The target here is a DUF448 domain-containing protein from Eubacteriales, and the binder is a nanobody of 118 residues. Every structure and every outcome below was computed; nothing was measured at the bench, so each verdict is a model's expectation. Residues are numbered sequentially along each chain, not by an antibody scheme.

Target sequence: MHIPKRMCIACRQMKQKSELIRIVKSGGNAVLDVSQKLSGRGAYICKSTECIDAAKKRRVLSKHFKTAVSDEIYDAAREMI

Starting nanobody: QVQLVESGGGLVQAGGSLRLSCVVSGSISGRTIAGWYRQAPGKQRELVAAIISDRTFPYVDSVKGRFTISKDNAKKTVYLQMNSLKPEDTADYFCNLQIIGPRGREVWGQGTQVTVSS

The predicted pose of the binder on its target:
């Protein structure tokens, strides 16, 4: 059966949600969403060091959310792998 | 089971202060993100402040400089110090814990009401 897919903001490939880390914009700031249940506008990054490091270097979350995103968000995401 | 119990809410006049507490019970394995969220009637729940391990995340602009998140690891408690309270801070305040890992988990408290009168 079809399983929902989302695009990784770093590599731009469609992945199952279980292969992705969700970050949400909440209250004008970004936060990691480990359960993928938090309300708000989401962005997704593959559970891979390549995609997380590329996203961090290129500041893709800051561009997507139009707000500053702490490096701690990317570092916490690496622990989800 | 991991449980979160909030306390410290109440009625306070504008300009006043409150300190919210969130006591964490149960066994936790791995790094956590602790956060305080709030939800006013008819509005979406929004993040106020968060700590990942020992580092704080940026606060929402409207509470910047007024609210401070902290924790006491010995007491397994997360705090939200709320200063210079305004009527627009009136909301239910919820403690949230995210347990980081390949099978990340999330726990919410029951909430504590903060009402700021003018």
């Amino acid at each position: 059966m079809h399983i929902p897919k989302r695009m990784c903001i770093a590599c731009r490939q469609m992945k199952q949600k279980s292969e992705l880390i969700r970050i949400v914009k909440s209250g004008g700031n970004a936060v990691l969403d480990v359960s993928q249940k938090l309300s708000g506008r989401g962005a997704y990054i593959c559970k891979s060091t390549e995609c997380i490091d590329a996203a961090k270097k290129r500041r893709v979350l800051s561009k997507h959310f139009k707000t500053a995103v702490s490096d701690e968000i990317y570092d916490a995401a690496r622990e989800m792998i | 089971q991991v449980q979160l119990v909030e306390s410290g809410g109440g009625l306070v006049q504008a300009g006043g202060s409150l300190r919210l507490s969130c006591v964490v019970s149960g066994s936790i394995s791995g790094r956590t993100i602790a956060g305080w969220y709030r939800q006013a009637p008819g509005k979406q729940r929004e993040l106020v402040a968060a700590i990942i391990s020992d580092r704080t995340f940026p606060y929402v602009d409207s509470v910047k400089g007024r609210f401070t998140i902290s924790k006491d690891n010995a007491k397994k408690t997360v705090y939200l110090q709320m200063n210079s309270l305004k009527p627009e801070d009136t909301a239910d305040y919820f403690c949230n814990l995210q347990i980081i890992g390949p099978r990340g988990r999330e726990v919410w408290g029951q909430g504590t009401q903060v009402t700021v009168s003018s």

In its modelled pose, the starting design laid all three CDR loops and part of its framework on the target. In CDR1, R31 formed a salt bridge with target E79, and I33 packed against target L32. In CDR2, R55 paired with target E72, F57 lay on I73, and the backbone of P58 hydrogen-bonded to N29. In CDR3, the side chain of Q98 hydrogen-bonded to the backbone of target L32 and V34, while E106 hydrogen-bonded to S35 but sat near D33, another acid. The framework residues Y37 and W108 both packed on target L38, and L47 covered S26 and V31.

Each mutant below was built on the parent sequence, meaning the best design up to that point. Before reading past the substitutions, try to guess the result.

### Mutant 1: P102E

P102, in CDR3, only grazed target residues K47, E79, M80 and I81. The substitution put an acid there. According to the prediction, the P102E variant bound the target worse than the parent sequence, which stayed unchanged. The model gave no dependable pose, so new contacts cannot be read. A likely reason is repulsion between the new negative charge and target E79.

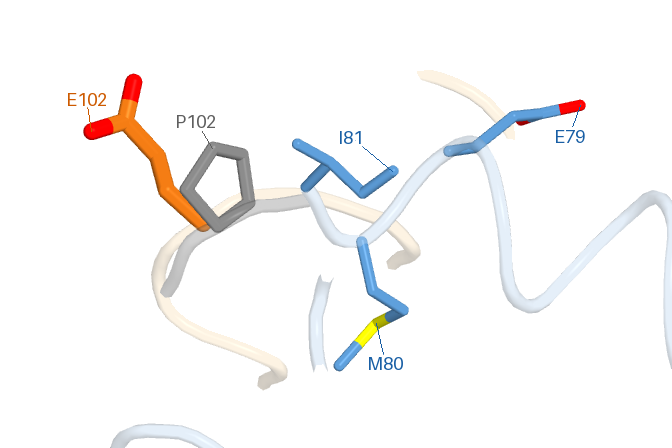
P102E laid onto the earlier design's pose, with the old side chain in gray, the new one in orange, and target residues E79, M80 and I81 in blue. The close-ups each come from a single predicted structure, whose polar contacts are dashed; a bond that most other predictions lack is treated as absent in the text.

### Mutant 2: R31H/P58W/E106R

R31 held its salt bridge with target E79, the backbone of P58 hydrogen-bonded to N29, and E106 hydrogen-bonded to S35 with D33 close by. The R31H/P58W/E106R variant was predicted to bind far less strongly than the parent sequence, which was kept. No trustworthy pose emerged. Histidine is mostly neutral and would pair more weakly with E79, which may have contributed, but three substitutions came together and their shares cannot be separated.

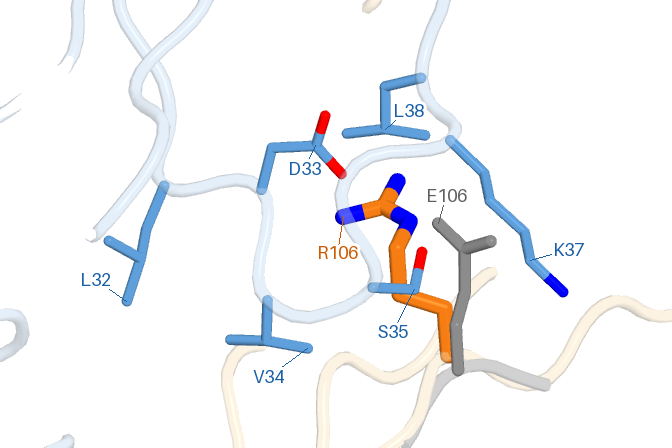
E106R laid onto the earlier design's pose, near target residues D33, V34, S35 and L38.

### Mutant 3: F57Y/P58F/P102Y

F57 packed on target I73, the backbone of P58 bonded to N29, and P102 sat loosely near E79 and its neighbors. F57Y/P58F/P102Y was predicted to weaken binding greatly, and the parent sequence stood. Again the pose was too uncertain to interpret. Two of the substitutions replaced compact prolines with large aromatic rings, so crowding is possible, though nothing here shows which change mattered.

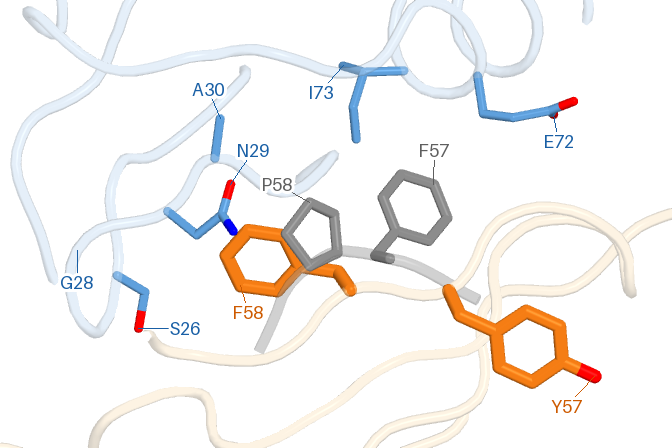
F57Y and P58F laid onto the earlier design's pose, near target residues N29, A30, E72 and I73.

### Mutant 4: I33W

I33, in CDR1, packed on target L32. According to the prediction, the I33W variant bound the target worse than the parent sequence, so isoleucine stayed. Yet W33 touched more of the target: V31, L32, I73 and A76, while I100 also gained A76. More contact did not mean better predicted binding. Perhaps the large ring was costly to accommodate, but the contacts do not show it.

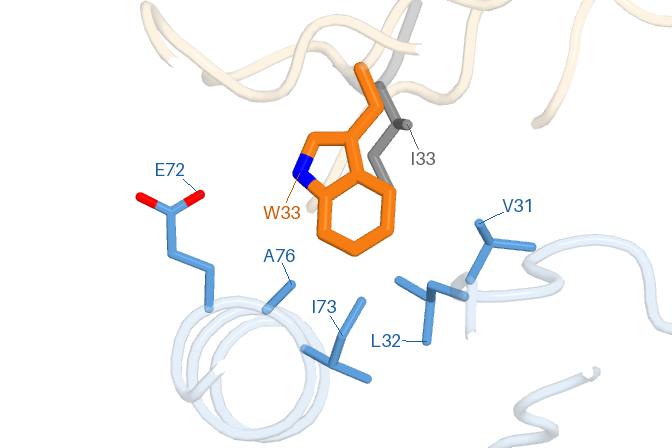
I33W beside target residues V31, L32, I73 and A76.

### Mutant 5: G104A/E106D

G104, in CDR3, barely reached target V34. E106 hydrogen-bonded to S35 and packed on it, with the acid D33 nearby. The G104A/E106D variant was predicted to bind more strongly than the parent sequence, and it became the new parent. A104 now packed on V34 and M80; D106 kept the bond to S35 and packed on V34. R31 and I100 both gained contact with A76, and Q98 with L32. The added methyl group probably suited the greasy V34 and M80, but the pair was tested together, so neither substitution can claim the credit.

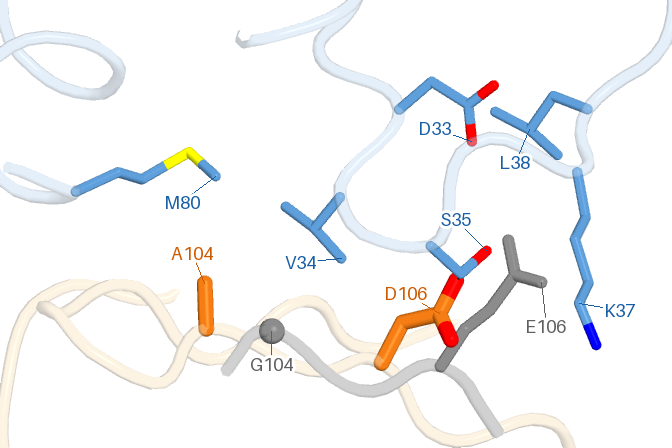
G104A and E106D beside target residues D33, V34, S35 and M80.

### Mutant 6: F57Y

In the new parent, F57 packed on target S70. This substitution tested tyrosine alone. F57Y was predicted to have almost no effect on binding, and the parent sequence kept its phenylalanine. Y57 packed on N29, V31 and I73 instead. The swap is conservative, keeping the aromatic ring and adding only a hydroxyl, which may be why so little changed.

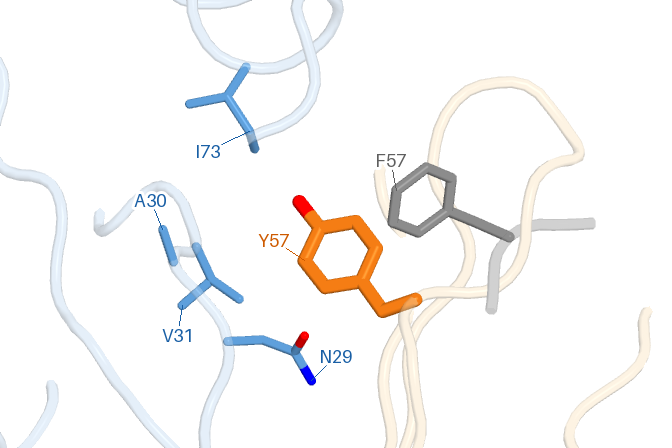
F57Y, with the old binder laid onto the new pose, near target residues N29, A30, V31 and I73.

### Mutant 7: G101Y/A104M

G101 lightly touched target E79 and M80, and A104 packed on V34 and M80. According to the prediction, the G101Y/A104M variant bound the target far worse than the parent sequence, which was retained. The model did not settle on a reliable pose. Both side chains grew considerably, so crowding in CDR3 is a reasonable suspicion, with no way to divide the blame.

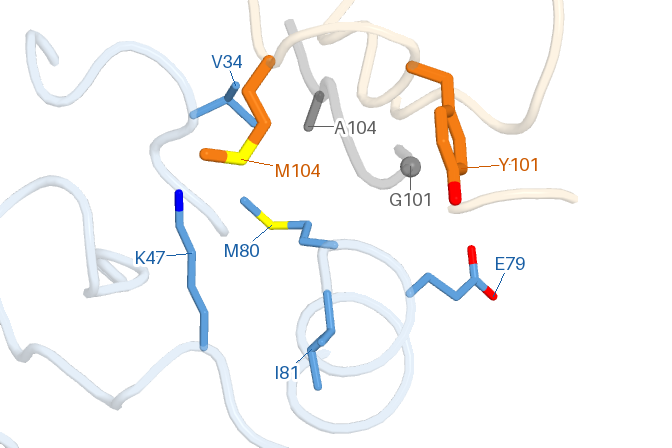
G101Y and A104M near target residues V34, K47, E79 and M80.

### Mutant 8: P102E

The first substitution returned, now on the parent carrying A104 and D106. P102 still only brushed target E79, M80 and I81. The P102E variant was expected to bind far less strongly than the parent sequence, which stayed in place. E102 made no lasting contact, and R31 lost its packing on A76 and D106 its packing on V34. As before, an acid close to E79 probably meets repulsion.

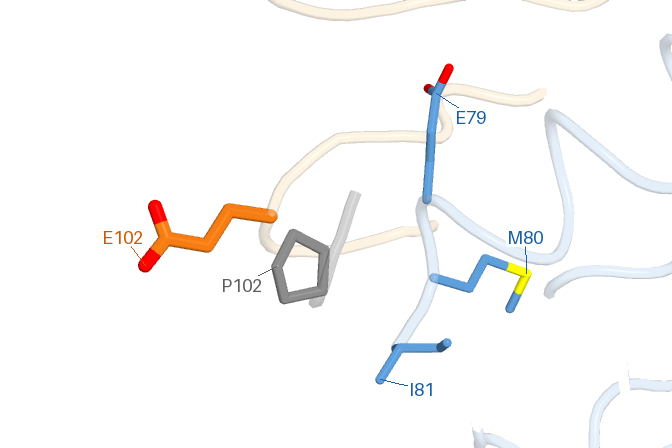
P102E near target residues E79, M80 and I81.

### Mutant 9: Y59R

Y59, in CDR2, packed on target N29 and V31, and its side chain hydrogen-bonded to the backbone of A30. Y59R was predicted to weaken binding, and the parent sequence kept tyrosine. R59 held no steady contact, although V60 picked up N29. The likely problem is a long, charged side chain that found no partner on the target.

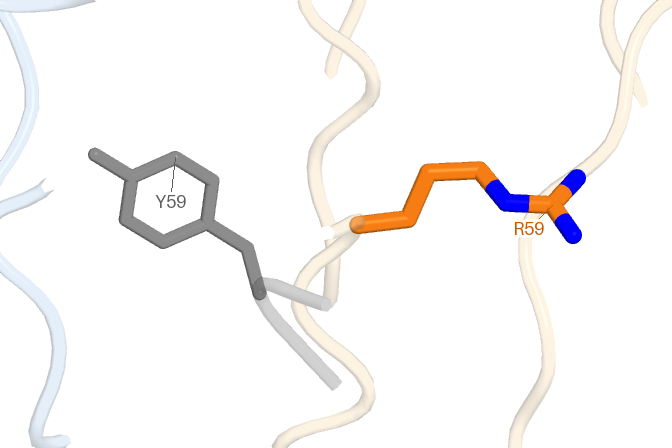
Y59R, with the old binder laid onto the new pose; no target residue is close enough to be drawn.

### Mutant 10: I33V/A104G

I33 packed on target L32, and A104 on V34 and M80. According to the prediction, the I33V/A104G variant bound the target worse than the parent sequence, so neither substitution was kept. V33 lost its steady contact, and G104 barely reached V34. R31's packing on A76 and D106's on V34 also disappeared. Both substitutions trimmed hydrophobic side chains, which probably cost contact, though the two effects remain tangled.

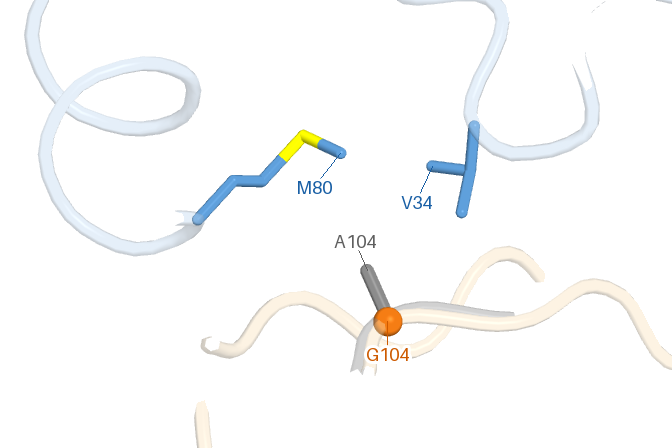
A104G near target residues V34 and M80.

### Mutant 11: I33M/Q98Y/R105F

I33 packed on target L32. Q98 packed on L32 and V34, and its side chain hydrogen-bonded to the backbone of L32. R105 merely skimmed V34. In the model's estimate, the I33M/Q98Y/R105F variant was predicted to bind far less strongly than the parent sequence, which was unchanged. The whole pose shifted. M33 still met L32, Y98 packed on V34 and M80, and F105 found nothing steady. The hydrogen bonds from Q98 to L32 and from L47 to S26 vanished. Losing the polar contact at 98 may have hurt, but the three changes cannot be untangled.

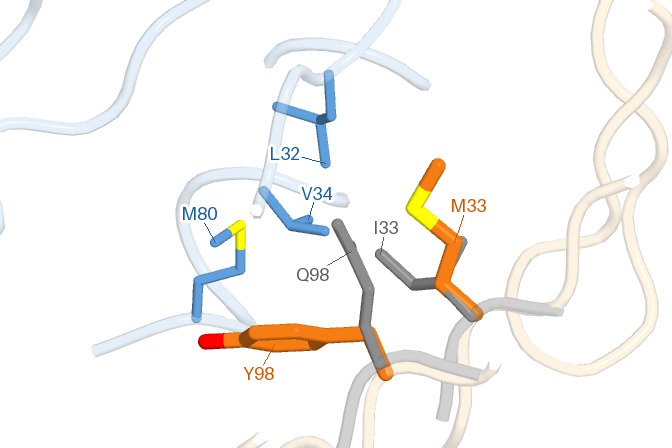
I33M and Q98Y, with the old binder laid onto the new pose, near target residues L32, V34 and M80.

### Mutant 12: P58I

P58, in CDR2, made no steady contact in the current parent. P58I was predicted to improve binding, and it was carried forward into the parent sequence. I58 packed on target N29, while S53 and T56 each gained a hydrogen bond to E72. The bond from D106 to S35 dropped out. Isoleucine's larger hydrophobic side chain probably offered more surface for contact than proline did.

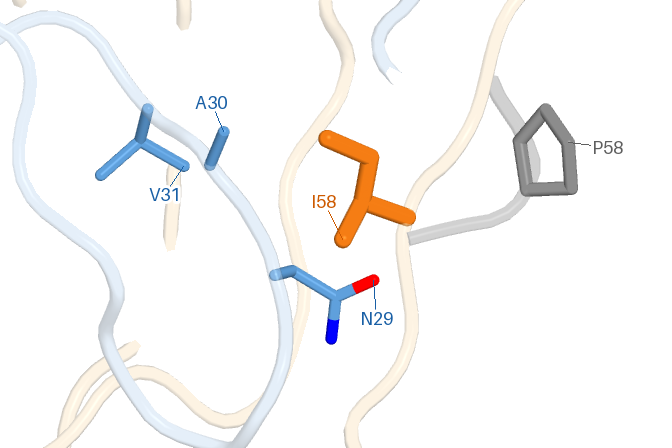
P58I beside target residues N29, A30 and V31.

### Mutant 13: S29L/Y59I/R105Y

S29 touched nothing steadily, the backbone of Y59 hydrogen-bonded to target N29, and R105 lay at the fringe of V34. According to the prediction, the S29L/Y59I/R105Y variant bound the target better than the parent sequence, and all three substitutions were adopted. The contacts do not explain it: L29 still touched nothing, I59 only skimmed N29, and Y105 only skimmed V34. The gain belongs to the trio.

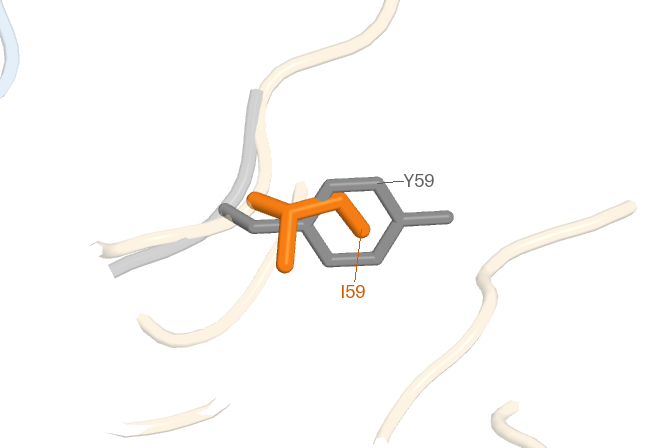
Y59I in close-up; no target residue is close enough to be drawn.

### Mutant 14: I58M/D106I

I58 packed on target N29; D106 packed on V34 and hydrogen-bonded to S35. The I58M/D106I variant was predicted to bind far less strongly than the parent sequence, which was kept. No firm pose was available. Isoleucine at 106 cannot hydrogen-bond to S35 through its side chain, a plausible cause, but the change at 58 came with it.

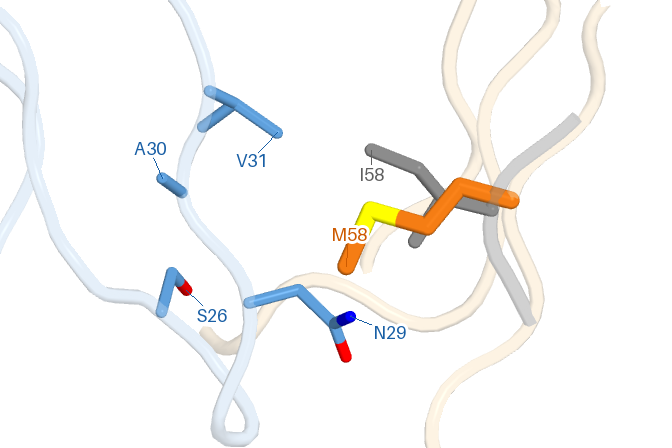
I58M laid onto the earlier design's pose, near target residues S26, N29, A30 and V31.

### Mutant 15: D106L

Here D106, with its hydrogen bond to target S35 and packing on V34, was replaced alone. D106L was predicted to weaken binding greatly, and the parent sequence kept its aspartate. The pose was too unsure to give contacts. Leucine is similar in size but has no polar group to offer S35, which probably explains the loss.

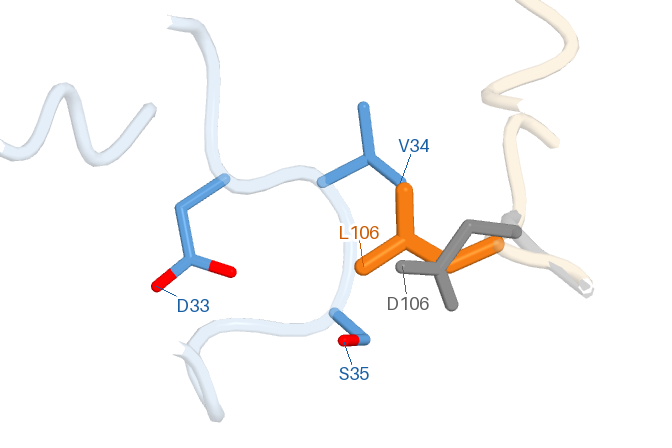
D106L laid onto the earlier design's pose, near target residues D33, V34 and S35.

### Mutant 16: T56P

T56, in CDR2, hydrogen-bonded to target E72. According to the prediction, the T56P variant bound the target worse than the parent sequence, so threonine remained. P56 touched nothing steadily, and S53 lost its own bond to E72. F57 gained S70 and I73, evidently without making up the difference. Proline lacks threonine's hydroxyl, so the lost hydrogen bond is the likely reason.

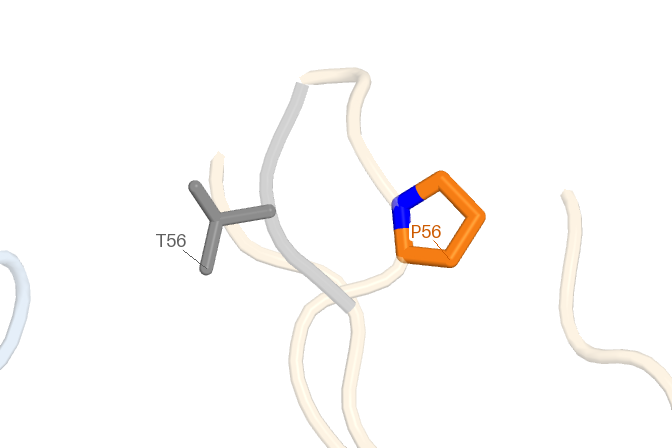
T56P, with the old binder laid onto the new pose; no target residue is close enough to be drawn.

### Mutant 17: T56K/Q98L/I100V

T56 bonded to target E72, Q98 bonded to the backbone of L32, and I100 packed on A76 and E79. The T56K/Q98L/I100V variant was expected to bind less strongly than the parent sequence, which stood. K56 packed on E72, L98 kept its packing on L32 and V34 but lost the hydrogen bond, and V100 let go of A76. Leucine's inability to hydrogen-bond may have mattered, though no single substitution can be blamed.

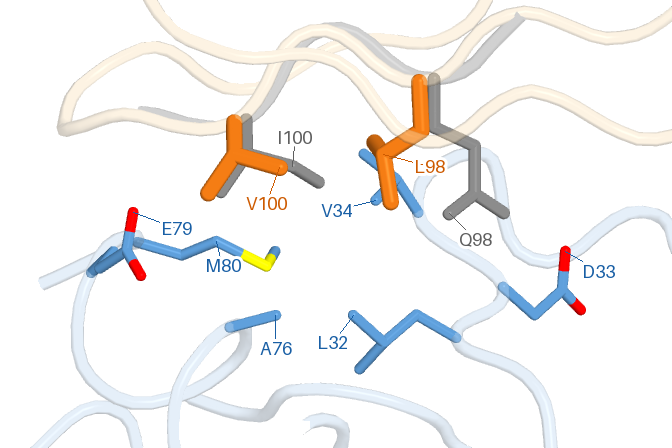
Q98L and I100V near target residues L32, V34, A76 and E79.

### Mutant 18: S53N/R55L/G101D

S53 hydrogen-bonded to target E72, R55 lay close to E72, and G101 skimmed E79 and M80. S53N/R55L/G101D was predicted to weaken binding greatly, leaving the parent sequence as it was. N53 bonded to E79 instead, while L55 and D101 found no steady contact. I52 lost E72, and Q44 lost S39. Together the substitutions removed a positive charge and added a negative one opposite an acidic surface, a likely but unisolated cause.

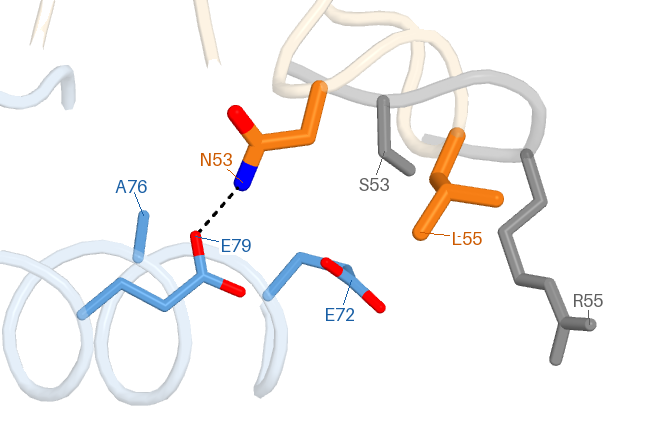
S53N and R55L, with the old binder laid onto the new pose, near target residues E72, A76 and E79.

### Mutant 19: S53D/A104F

S53 again bonded to target E72, and A104 packed on V34 and M80. According to the prediction, the S53D/A104F variant bound the target worse than the parent sequence, which was not replaced. D53 hardly met E72, T56 lost its hydrogen bond there, and F104 kept M80 but gave up V34. An aspartate facing a glutamate probably repels it, though the larger ring at 104 may share the blame.

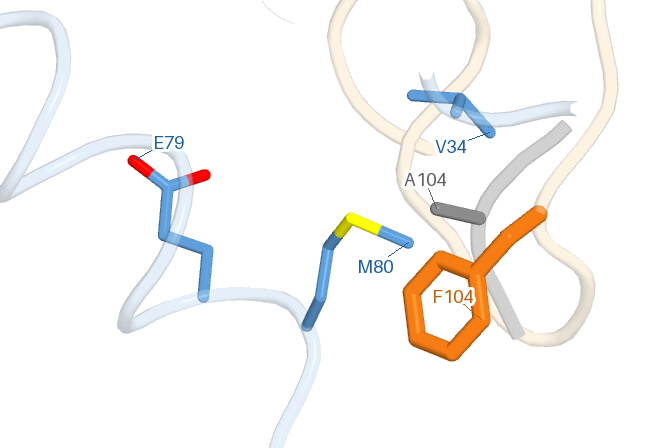
A104F near target residues V34, E79 and M80.

### The final design

The best design overall was the parent sequence set by S29L/Y59I/R105Y, which also carried G104A, E106D and P58I. It was predicted to bind far better than the starting nanobody.

Final sequence: QVQLVESGGGLVQAGGSLRLSCVVSGSILGRTIAGWYRQAPGKQRELVAAIISDRTFIIVDSVKGRFTISKDNAKKTVYLQMNSLKPEDTADYFCNLQIIGPRAYDVWGQGTQVTVSS

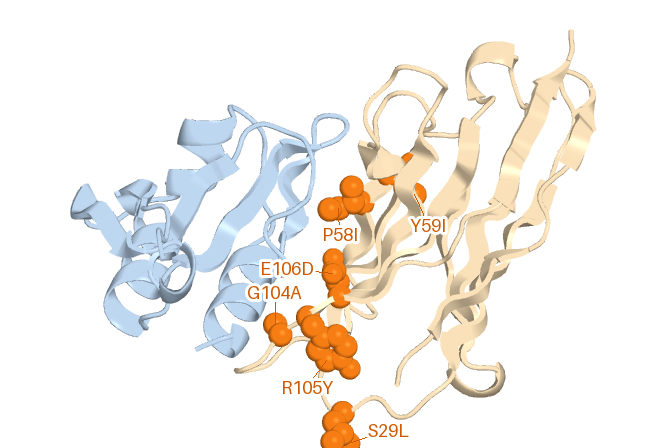
The whole final complex, target in pale blue and binder in pale orange, with the side chains that differ from the start as orange spheres.

### What this target wants from a binder

The predictions favor a binder that respects the target's acids, E72 and E79. R31 pairs with E79, and S53 and T56 hydrogen-bond to E72. Replacing T56 alone with proline was predicted to be unfavorable. New acids near E72 and E79 are best avoided: glutamate at 102 was predicted to do badly both times it was tried alone, and aspartates at 53 and 101 appeared only in losing combinations.

Around target V34 and S35, the predictions favor aspartate at 106. Leucine there, tested alone, was strongly disfavored. Alanine at 104 looks like a good fit, since glycine, methionine and phenylalanine all appeared in variants predicted to be weaker, but always with a partner. Q98, which can both pack and hydrogen-bond, seems worth keeping on similarly shared evidence.

Along target N29 and L32, the predictions favor medium-sized hydrophobic side chains. Isoleucine at 58 was predicted to help on its own, and tryptophan at 33 to hurt on its own despite its extra contacts. Position 57 accepted phenylalanine or tyrosine about equally. At 59, arginine was unfavorable, while isoleucine belonged to a successful trio. The framework contacts of Y37 and W108 with L38, and of L47 with S26 and V31, were never varied, so their importance is presumed.

The broader lesson is to match charge and size before counting contacts, and to test substitutions singly when you want to know which one did the work.